Client: The target is an HPA2-like acetyltransferase from Simiduia, with this sequence: MGSDLLTTYYLHMTDPTQAVLTPLPESAELTRIVPARAEINQAFYLAVGEPWGWTDKADWTANQWRAYVQGHGHALAATPVESIHTWVLQDKGEDAGYFELARSGTEAEVRYFGLLPSAIGRGLGAGLLSCAVAQAWALGVERVWVHTCTLDHPVALANYKKRGFQLYHTETEPV

My starting design is a 67-residue minibinder: MSASFMLMKFLRGEKEIREPIKKILKKYISEEEANEALDKAMEAAEKGEVNFKATYKILRIDNKDEQ

Folding the sequences together gives this model.
């Protein structure tokens, strides 16, 4: 057990009017990926998550990704347990980031959200997260949640709080 | 009320908030343009979707008026 600890913060909204939305710039466009295309989720997961050490699906095969986007969950359950909804952000016609929502019952998770490294620093993050929040609520859920850890972008926790997410649970584990 | 608060209530179907929002929009755009944006935003919301162009046009204007 090293001197390093991994802290995971769990945040949520339980009322849509808690959301504090910031618009994307007019140069930006979001595209919903319908029908599901697992190769898109895999590509953006790897490109967005690499600087931040996203590891939970880093070694997944194409077949695992295909089962995942069809709703089989991280454990790749035999029958679907959720639905996966994906949007890709372009800014000035170039890929810039994405978000992925997982709906289960009356809850939606902002499971993956982020900018490609080439798009960081252009002021797109708050707007993209606002789109994810607005779309999560439009699914008709009663609760929207997210988690982030100390290995993620150092401002991620503050950015979630600025959008109206409230911390409700914290977990710490040895790395 | 913040612009986000009013917009979220509108998108959740509280129709009485439409006129307060439109009054703000009309300070900056025509009534026809305001109705178009509000109609597009509501049409998408009724399908469980967000028309991001229309919704964020409304949000940008409401934010501008908030101070």
């Amino acid at each position: 057990m090293g001197s390093d600890l991994l802290t995971t913060y769990y945040l949520h909204m339980t009322d849509p009017t808690q959301a504090v939305l910031t618009p994307l710039p007019e140069s930006a466009e979001l595209t919903r990926i319908v029908p599901a295309r697992a190769e898109i989720n895999q590509a953006f997961y790897l490109a967005v998550g690499e600087p931040w050490g996203w590891t939970d699906k880093a070694d997944w095969t194409a077949n695992q990704w295909r089962a995942y986007v069809q709703g089989h969950g991280h454990a790749l359950a035999a029958t679907p347990v959720e639905s996966i909804h994906t949007w890709v952000l372009q800014d000035k016609g170039e890929d810039a980031g994405y978000f992925e929502l997982a709906r289960s019952g009356t809850e939606a998770e902002v499971r993956y959200f982020g900018l490609l490294p080439s798009a960081i620093g252009r002021g797109l993050g708050a707007g993209l997260l606002s789109c994810a929040v607005a779309q999560a609520w439009a699914l008709g859920v009663e609760r929207v949640w997210v988690h982030t850890c100390t290995l993620d972008h150092p401002v991620a926790l503050a950015n979630y709080k600025k959008r109206g997410f409230q911390l409700y649970h914290t977990e710490t584990e040895p790395v | 009320m913040s612009a986000s608060f009013m917009l979220m209530k509108f998108l959740r179907g509280e129709k009485e908030i439409r006129e307060p929002i439109k009054k703000i929009l009309k300070k900056y755009i025509s009534e026809e343009e305001a109705n178009e944006a509000l109609d597009k935003a509501m049409e998408a919301a009724e399908k469980g979707e967000v028309n991001f162009k229309a919704t964020y046009k409304i949000l940008r204007i409401d934010n501008k008026d908030e101070q």

How does it sit?

Consultant: The complexes are computed models, and every binding outcome is a prediction drawn from them, not a measurement. The binder's helix 1 lies against target Pro16, Thr17, Val20, Leu21 and Trp137. A binder loop, Gly48 to Val50, meets target Arg32, Ala134 and Gln135. Helix 4 follows the target loop from Leu21 to Glu26 and also reaches Leu30 and Cys131. Each mutant is compared with the template, the best design so far.

Client: What does Phe5Glu + Lys9Ala do?

Consultant: On helix 1, Phe5 rests against target Thr17, which Lys9 only grazes. Predicted binding is essentially unchanged, so the template stays. Glu5 keeps the contact and Ala9 makes no stable one, suggesting the aromatic ring is dispensable.

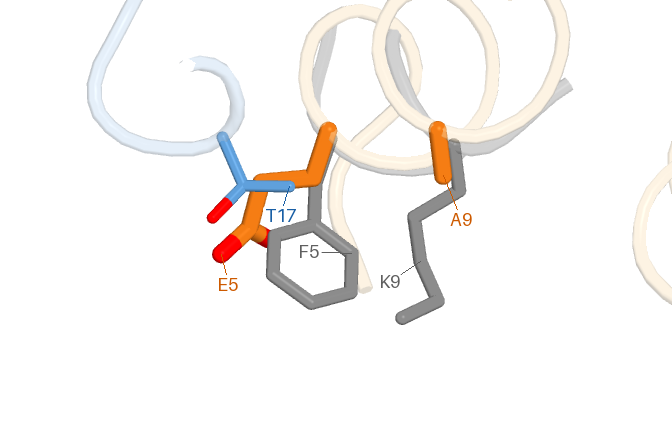
Phe5Glu + Lys9Ala near target Thr17, with old side chains gray, new ones orange and target residues blue. In every panel, a dashed line is a polar contact in that particular model; the discussion ignores those that don't recur across predictions.

Client: And Ser4Phe?

Consultant: Ser4 nestles against target Val20 and Leu21, hydrogen bonding to the Leu21 backbone. Predicted affinity falls sharply, and no reliable pose emerges. Phenylalanine lacks the hydroxyl and is probably too bulky so near the target's main chain.

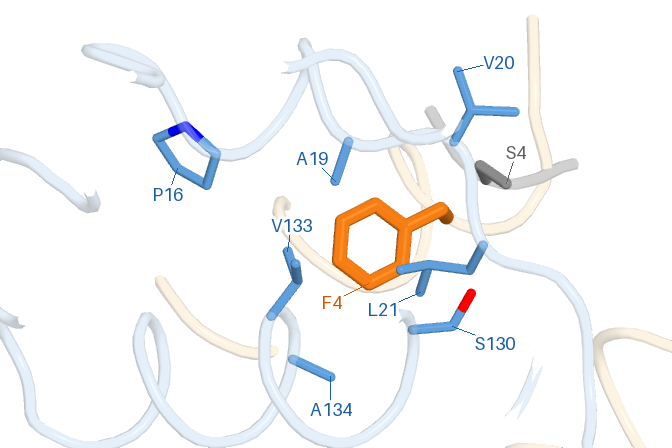
Ser4Phe overlaid on the template's pose, near target Ala19, Val20 and Leu21.

Client: What about Ser4Phe + Glu49Tyr?

Consultant: This replaces both that serine and the loop glutamate that forms a salt bridge with target Arg32. The mutant scores far below the template and cannot be placed with confidence. Ser4Phe does that alone, so the tyrosine's effect is unknown.

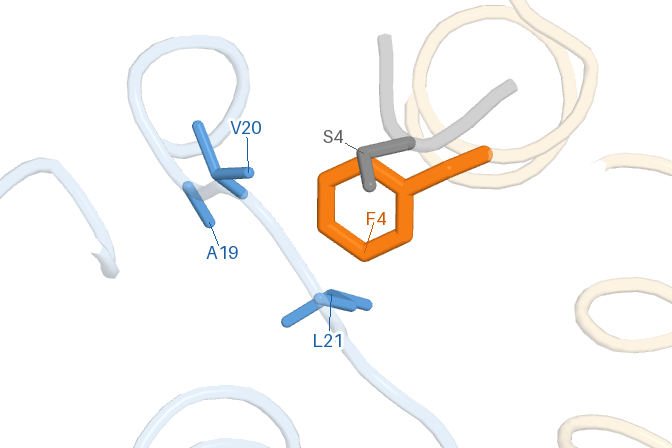
Ser4Phe overlaid on the template's pose, beside target Ala19, Val20 and Leu21.

Client: How does Arg12Tyr fare?

Consultant: Arg12, on helix 1, leans on target Pro16. Predicted binding is greatly reduced, with an uncertain pose. A rigid, neutral ring may be a poor substitute for a flexible, positive chain.

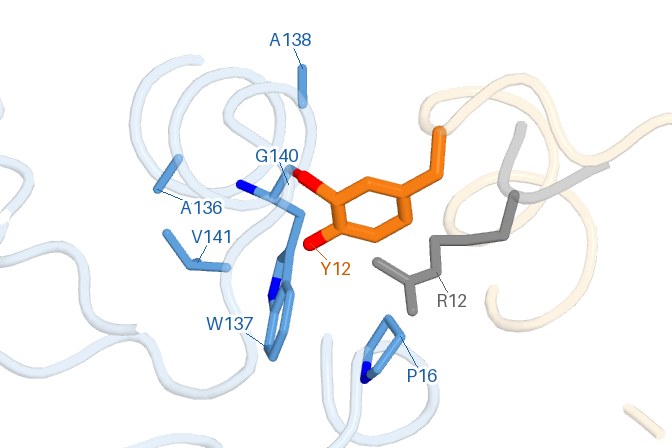
Arg12Tyr near target Pro16, Trp137 and Val141.

Client: And Phe52Ile?

Consultant: Phe52, on helix 4, lies against target Leu30 and Cys131. Predicted affinity falls steeply. There is no dependable pose, but the shorter, branched isoleucine may fit this largely nonpolar patch badly.

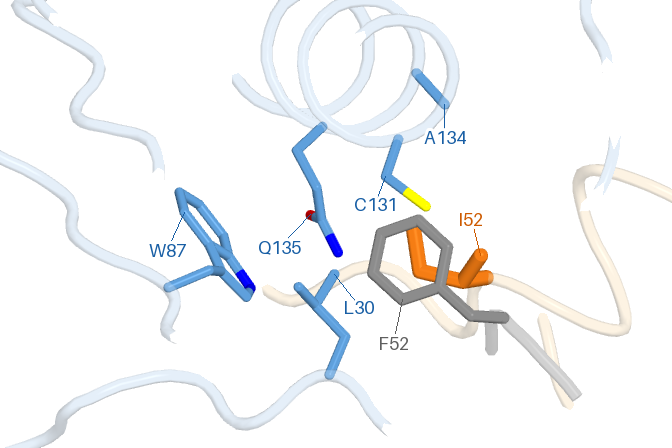
Phe52Ile among target Leu30, Trp87 and Cys131.

Client: What happens with Met8Phe?

Consultant: Met8 reaches from helix 1 in among target Pro16, Thr17, Leu21 and Trp137. The mutant scores below the template, its placement unresolved. Methionine can probably bend into a space that a flat ring cannot, although both are hydrophobic.

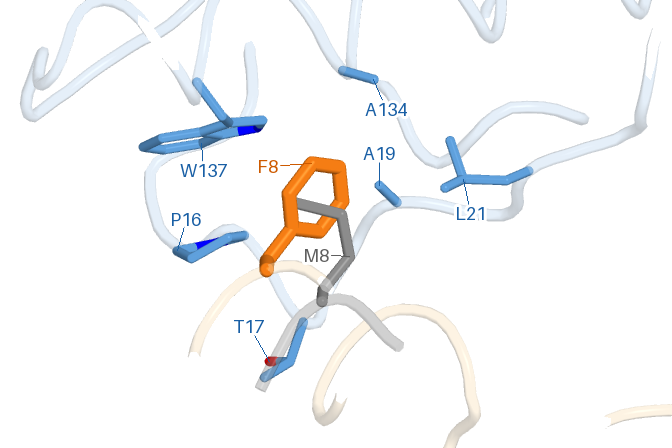
Met8Phe among target Pro16, Thr17, Leu21 and Trp137.

Client: And Glu49Ala?

Consultant: Glu49 is the loop's partner for target Arg32. Predicted binding is much reduced, and the model settles on no convincing pose. Losing the charge pair is the likely cause.

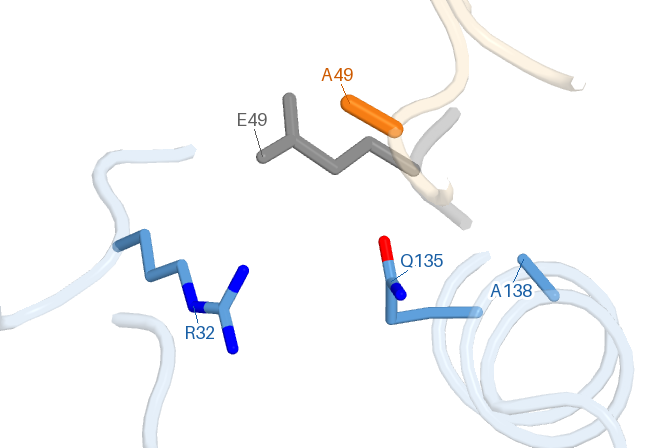
Glu49Ala overlaid on the template's pose, near target Arg32 and Gln135.

Client: What about Lys9Asp + Arg12Lys?

Consultant: In the template, still the starting design, Lys9 brushes target Thr17 and Arg12 touches target Pro16. The pair scores far below it, without a trustworthy pose. One mutation reverses a charge and the other keeps one, but this mutant cannot separate their effects.

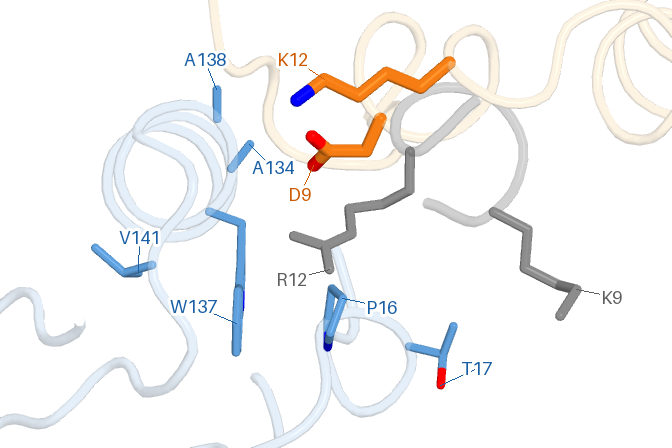
Lys9Asp + Arg12Lys overlaid on the template's pose, near target Pro16, Thr17 and Trp137.

Client: And Arg12Met?

Consultant: The arginine beside target Pro16 becomes a flexible but neutral chain. Predicted affinity falls a long way, and the pose is doubtful. Together with tyrosine, this suggests that positive charge matters here.

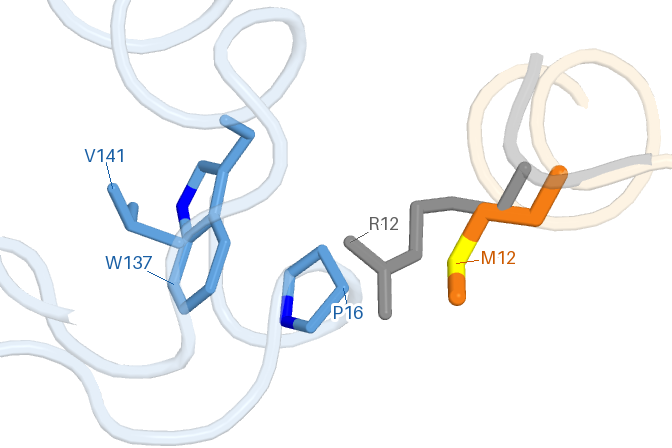
Arg12Met overlaid on the template's pose, near target Pro16, Trp137 and Val141.

Client: What does Tyr56Asn do?

Consultant: Tyr56, on helix 4, touches target Pro23 and Cys131 and hydrogen bonds to the Cys131 backbone. Predicted binding is improved, making this the template. Asn56 sits against target Pro23 and Leu24 and bonds to the Leu24 backbone instead, while binder Phe52 gains contact with target Trp87. The small amide may let the helix settle closer to the target loop, whose main chain offers hydrogen-bond partners.

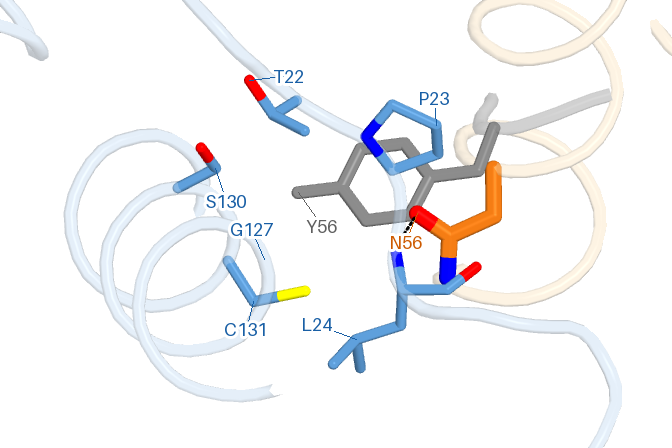
Tyr56Asn near target Pro23, Leu24 and Cys131.

Client: And Phe52Glu?

Consultant: Phe52 now contacts target Leu30, Trp87 and Cys131. Predicted binding is about unchanged, so phenylalanine stays. Glu52 keeps Leu30 and Cys131 and hydrogen bonds to target Gln135, which loses its bonds to the backbone of binder Gly48 and Val50. Binder Ser4 gains a bond to the target's Ala19 backbone, and binder Lys9 meets target Thr17. Gains and losses plausibly cancel. Isoleucine, on the earlier template, had no polar group to offer such a trade.

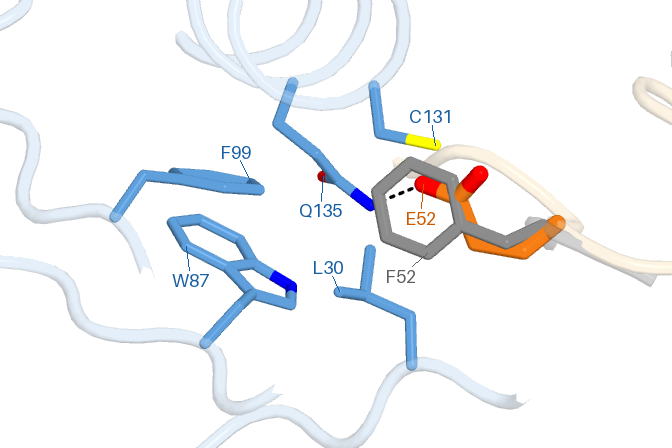
Phe52Glu among target Leu30, Trp87, Cys131 and Gln135.

Client: How about Phe5Ile?

Consultant: Phe5 still rests on target Thr17. This mutant scores far below the template. Ile5 holds no lasting contact, and the binder shifts. Since glutamate is tolerated, the trouble may be isoleucine's shorter reach or its branching next to the helix backbone.

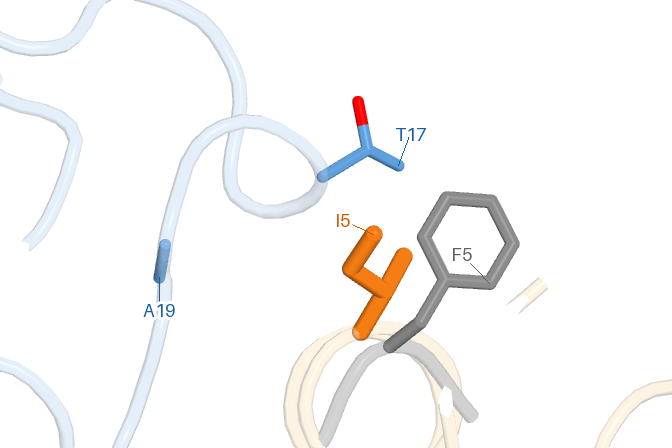
Phe5Ile near target Thr17 and Ala19.

Client: And Arg12Lys alone?

Consultant: In this template, Arg12 touches target Pro16 and forms a salt bridge with target Asp15. Predicted affinity rises, and Lys12 joins Asn56 in the template. It keeps Pro16 but loses the bridge, while binder Lys9 and Asn63 pick up target Thr17 and Pro23, respectively. A slimmer positive chain may seat the binder better. That points to Lys9Asp as the problem in the earlier pair, though the templates differ.

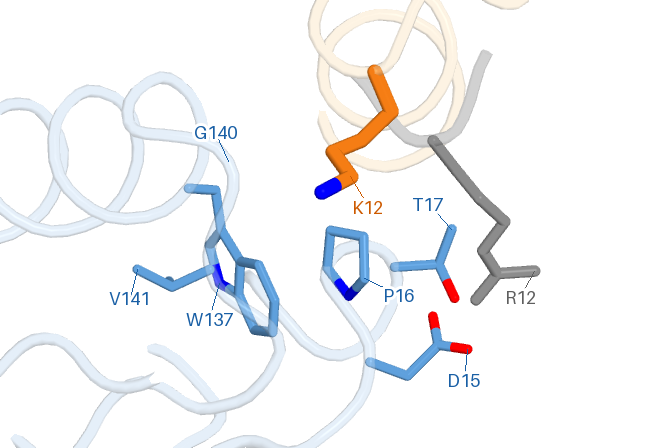
Arg12Lys near target Asp15, Pro16 and Thr17.

Client: What happens with Val50Asn?

Consultant: Val50, in the loop, presses on target Ala134 and Gln135, and its backbone hydrogen bonds to Gln135. Predicted binding is severely reduced, leaving no credible pose. Burying a polar amide in place of valine probably costs more than it returns.

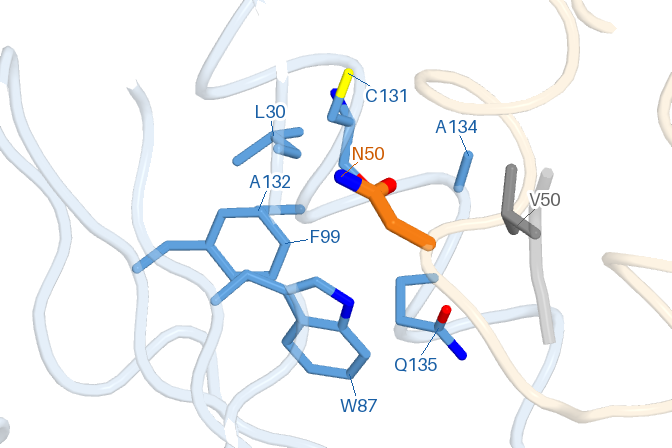
Val50Asn overlaid on the template's pose, near target Cys131, Ala134 and Gln135.

Client: And Phe5Glu + Asn63Leu?

Consultant: Phe5 touches target Thr17, and Asn63, on helix 4, touches target Pro23. The mutant scores above the template, so both mutations are carried forward. Each new residue keeps the old partner, and binder Leu59 regains contact with target Thr22. Leucine may suit the nonpolar proline ring, but this pair alone cannot assign credit.

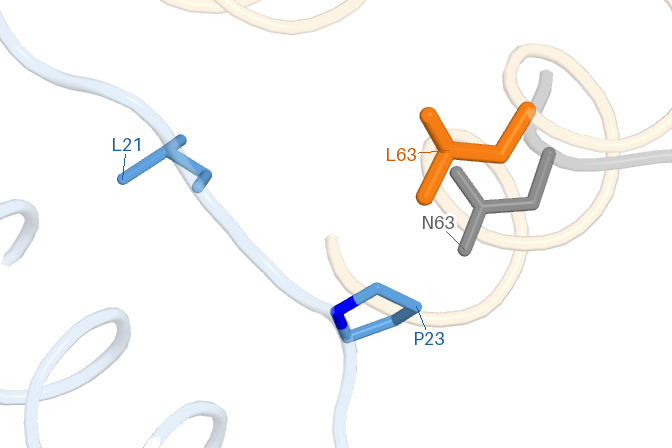
Asn63Leu beside target Leu21 and Pro23.

Client: What about Leu63Asn?

Consultant: That swaps the leucine on target Pro23 back to asparagine while keeping Glu5. Predicted affinity falls heavily, and the pose becomes unreliable. Leu63 therefore matters, at least alongside Glu5, probably through hydrophobic contact, and it stays.

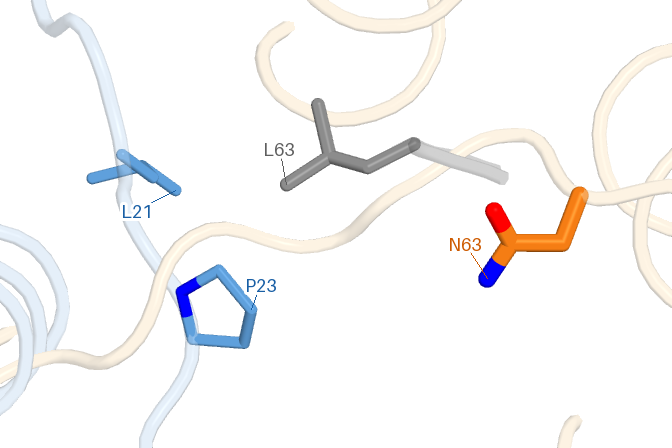
Leu63Asn overlaid on the template's pose, beside target Leu21 and Pro23.

Client: And Gly48Asp + Phe52Leu?

Consultant: The Gly48 backbone hydrogen bonds to target Gln135, while Phe52 meets target Leu30, Trp87, Cys131 and Gln135. Predicted binding is strongly reduced, with no clear placement. Aspartate may strain a loop shape that glycine allows, or leucine may underfill the patch; either or both could be responsible.

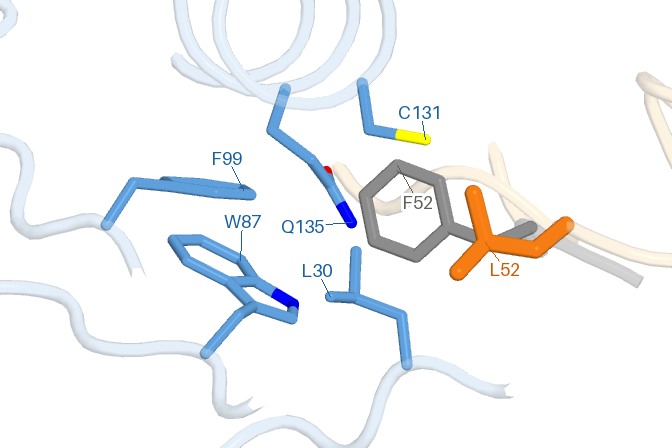
Phe52Leu among target Leu30, Trp87, Cys131 and Gln135.

Client: What does Asp62Leu do?

Consultant: Asp62, on helix 4, has no stable contact with the target. Predicted affinity rises, and the mutant becomes the template. Leu62 has none either, so contacts do not explain the gain. Leucine favors helices more than aspartate does and might steady this one.

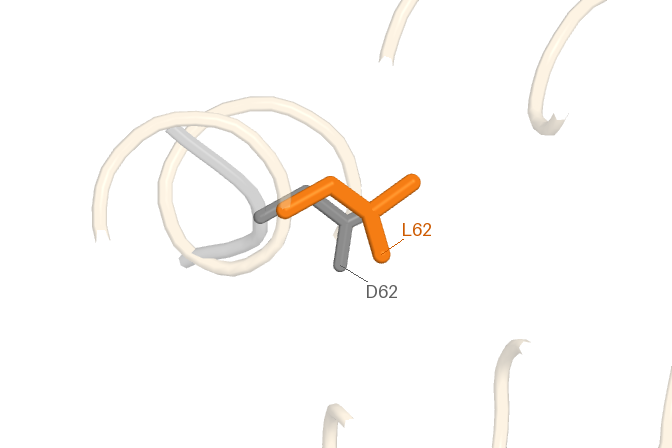
Asp62Leu, with no target residue close enough to be drawn.

Client: Which design is best overall?

Consultant: The one carrying Phe5Glu + Arg12Lys + Tyr56Asn + Asp62Leu + Asn63Leu. It scores far above the start, with a confidently predicted interface, and its sequence is: MSASEMLMKFLKGEKEIREPIKKILKKYISEEEANEALDKAMEAAEKGEVNFKATNKILRILLKDEQ

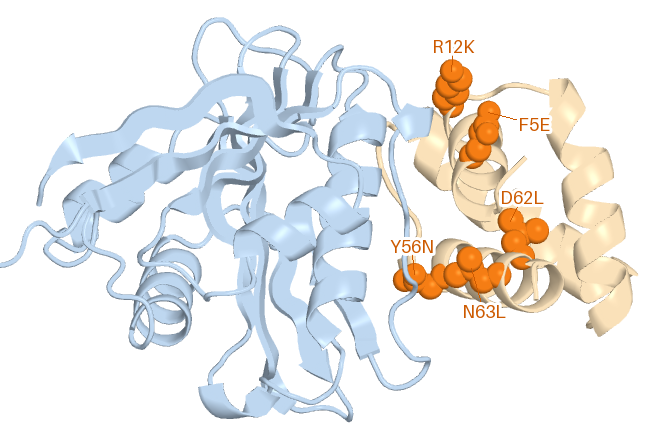
The whole final complex, target pale blue and binder pale orange, with side chains that differ from the start as orange spheres.

Client: So what does this target want from a binder?

Consultant: On binder helix 1, the predictions favor small Ser4 bonding to the target's Leu21 backbone, flexible Met8 against target Leu21 and Trp137, and a positive residue at 12, preferably lysine, by target Pro16. Position 5 accepts phenylalanine or glutamate.

In the binder loop, they favor nonpolar Val50, whose backbone joins that of Gly48 in bonding to target Gln135. Glu49 is preferred to alanine, although its salt bridge is not among the final design's contacts.

On helix 4, Phe52 covers target Leu30, Trp87 and Cys131, with glutamate a roughly equal alternative. Binder Leu59 and Leu63 give target Pro23 nonpolar neighbors, Asn56 and Arg60 hydrogen bond to that target loop's backbone, and Arg60 pairs with target Glu26, though binder positions 59 and 60 are never varied. Binder Leu62 is favored without a direct contact.

The predictions argue against rings at binder positions 4 and 8, isoleucine at 5 or 52, neutral residues at 12, asparagine at 50 or 63 and, less certainly, aspartate at 9.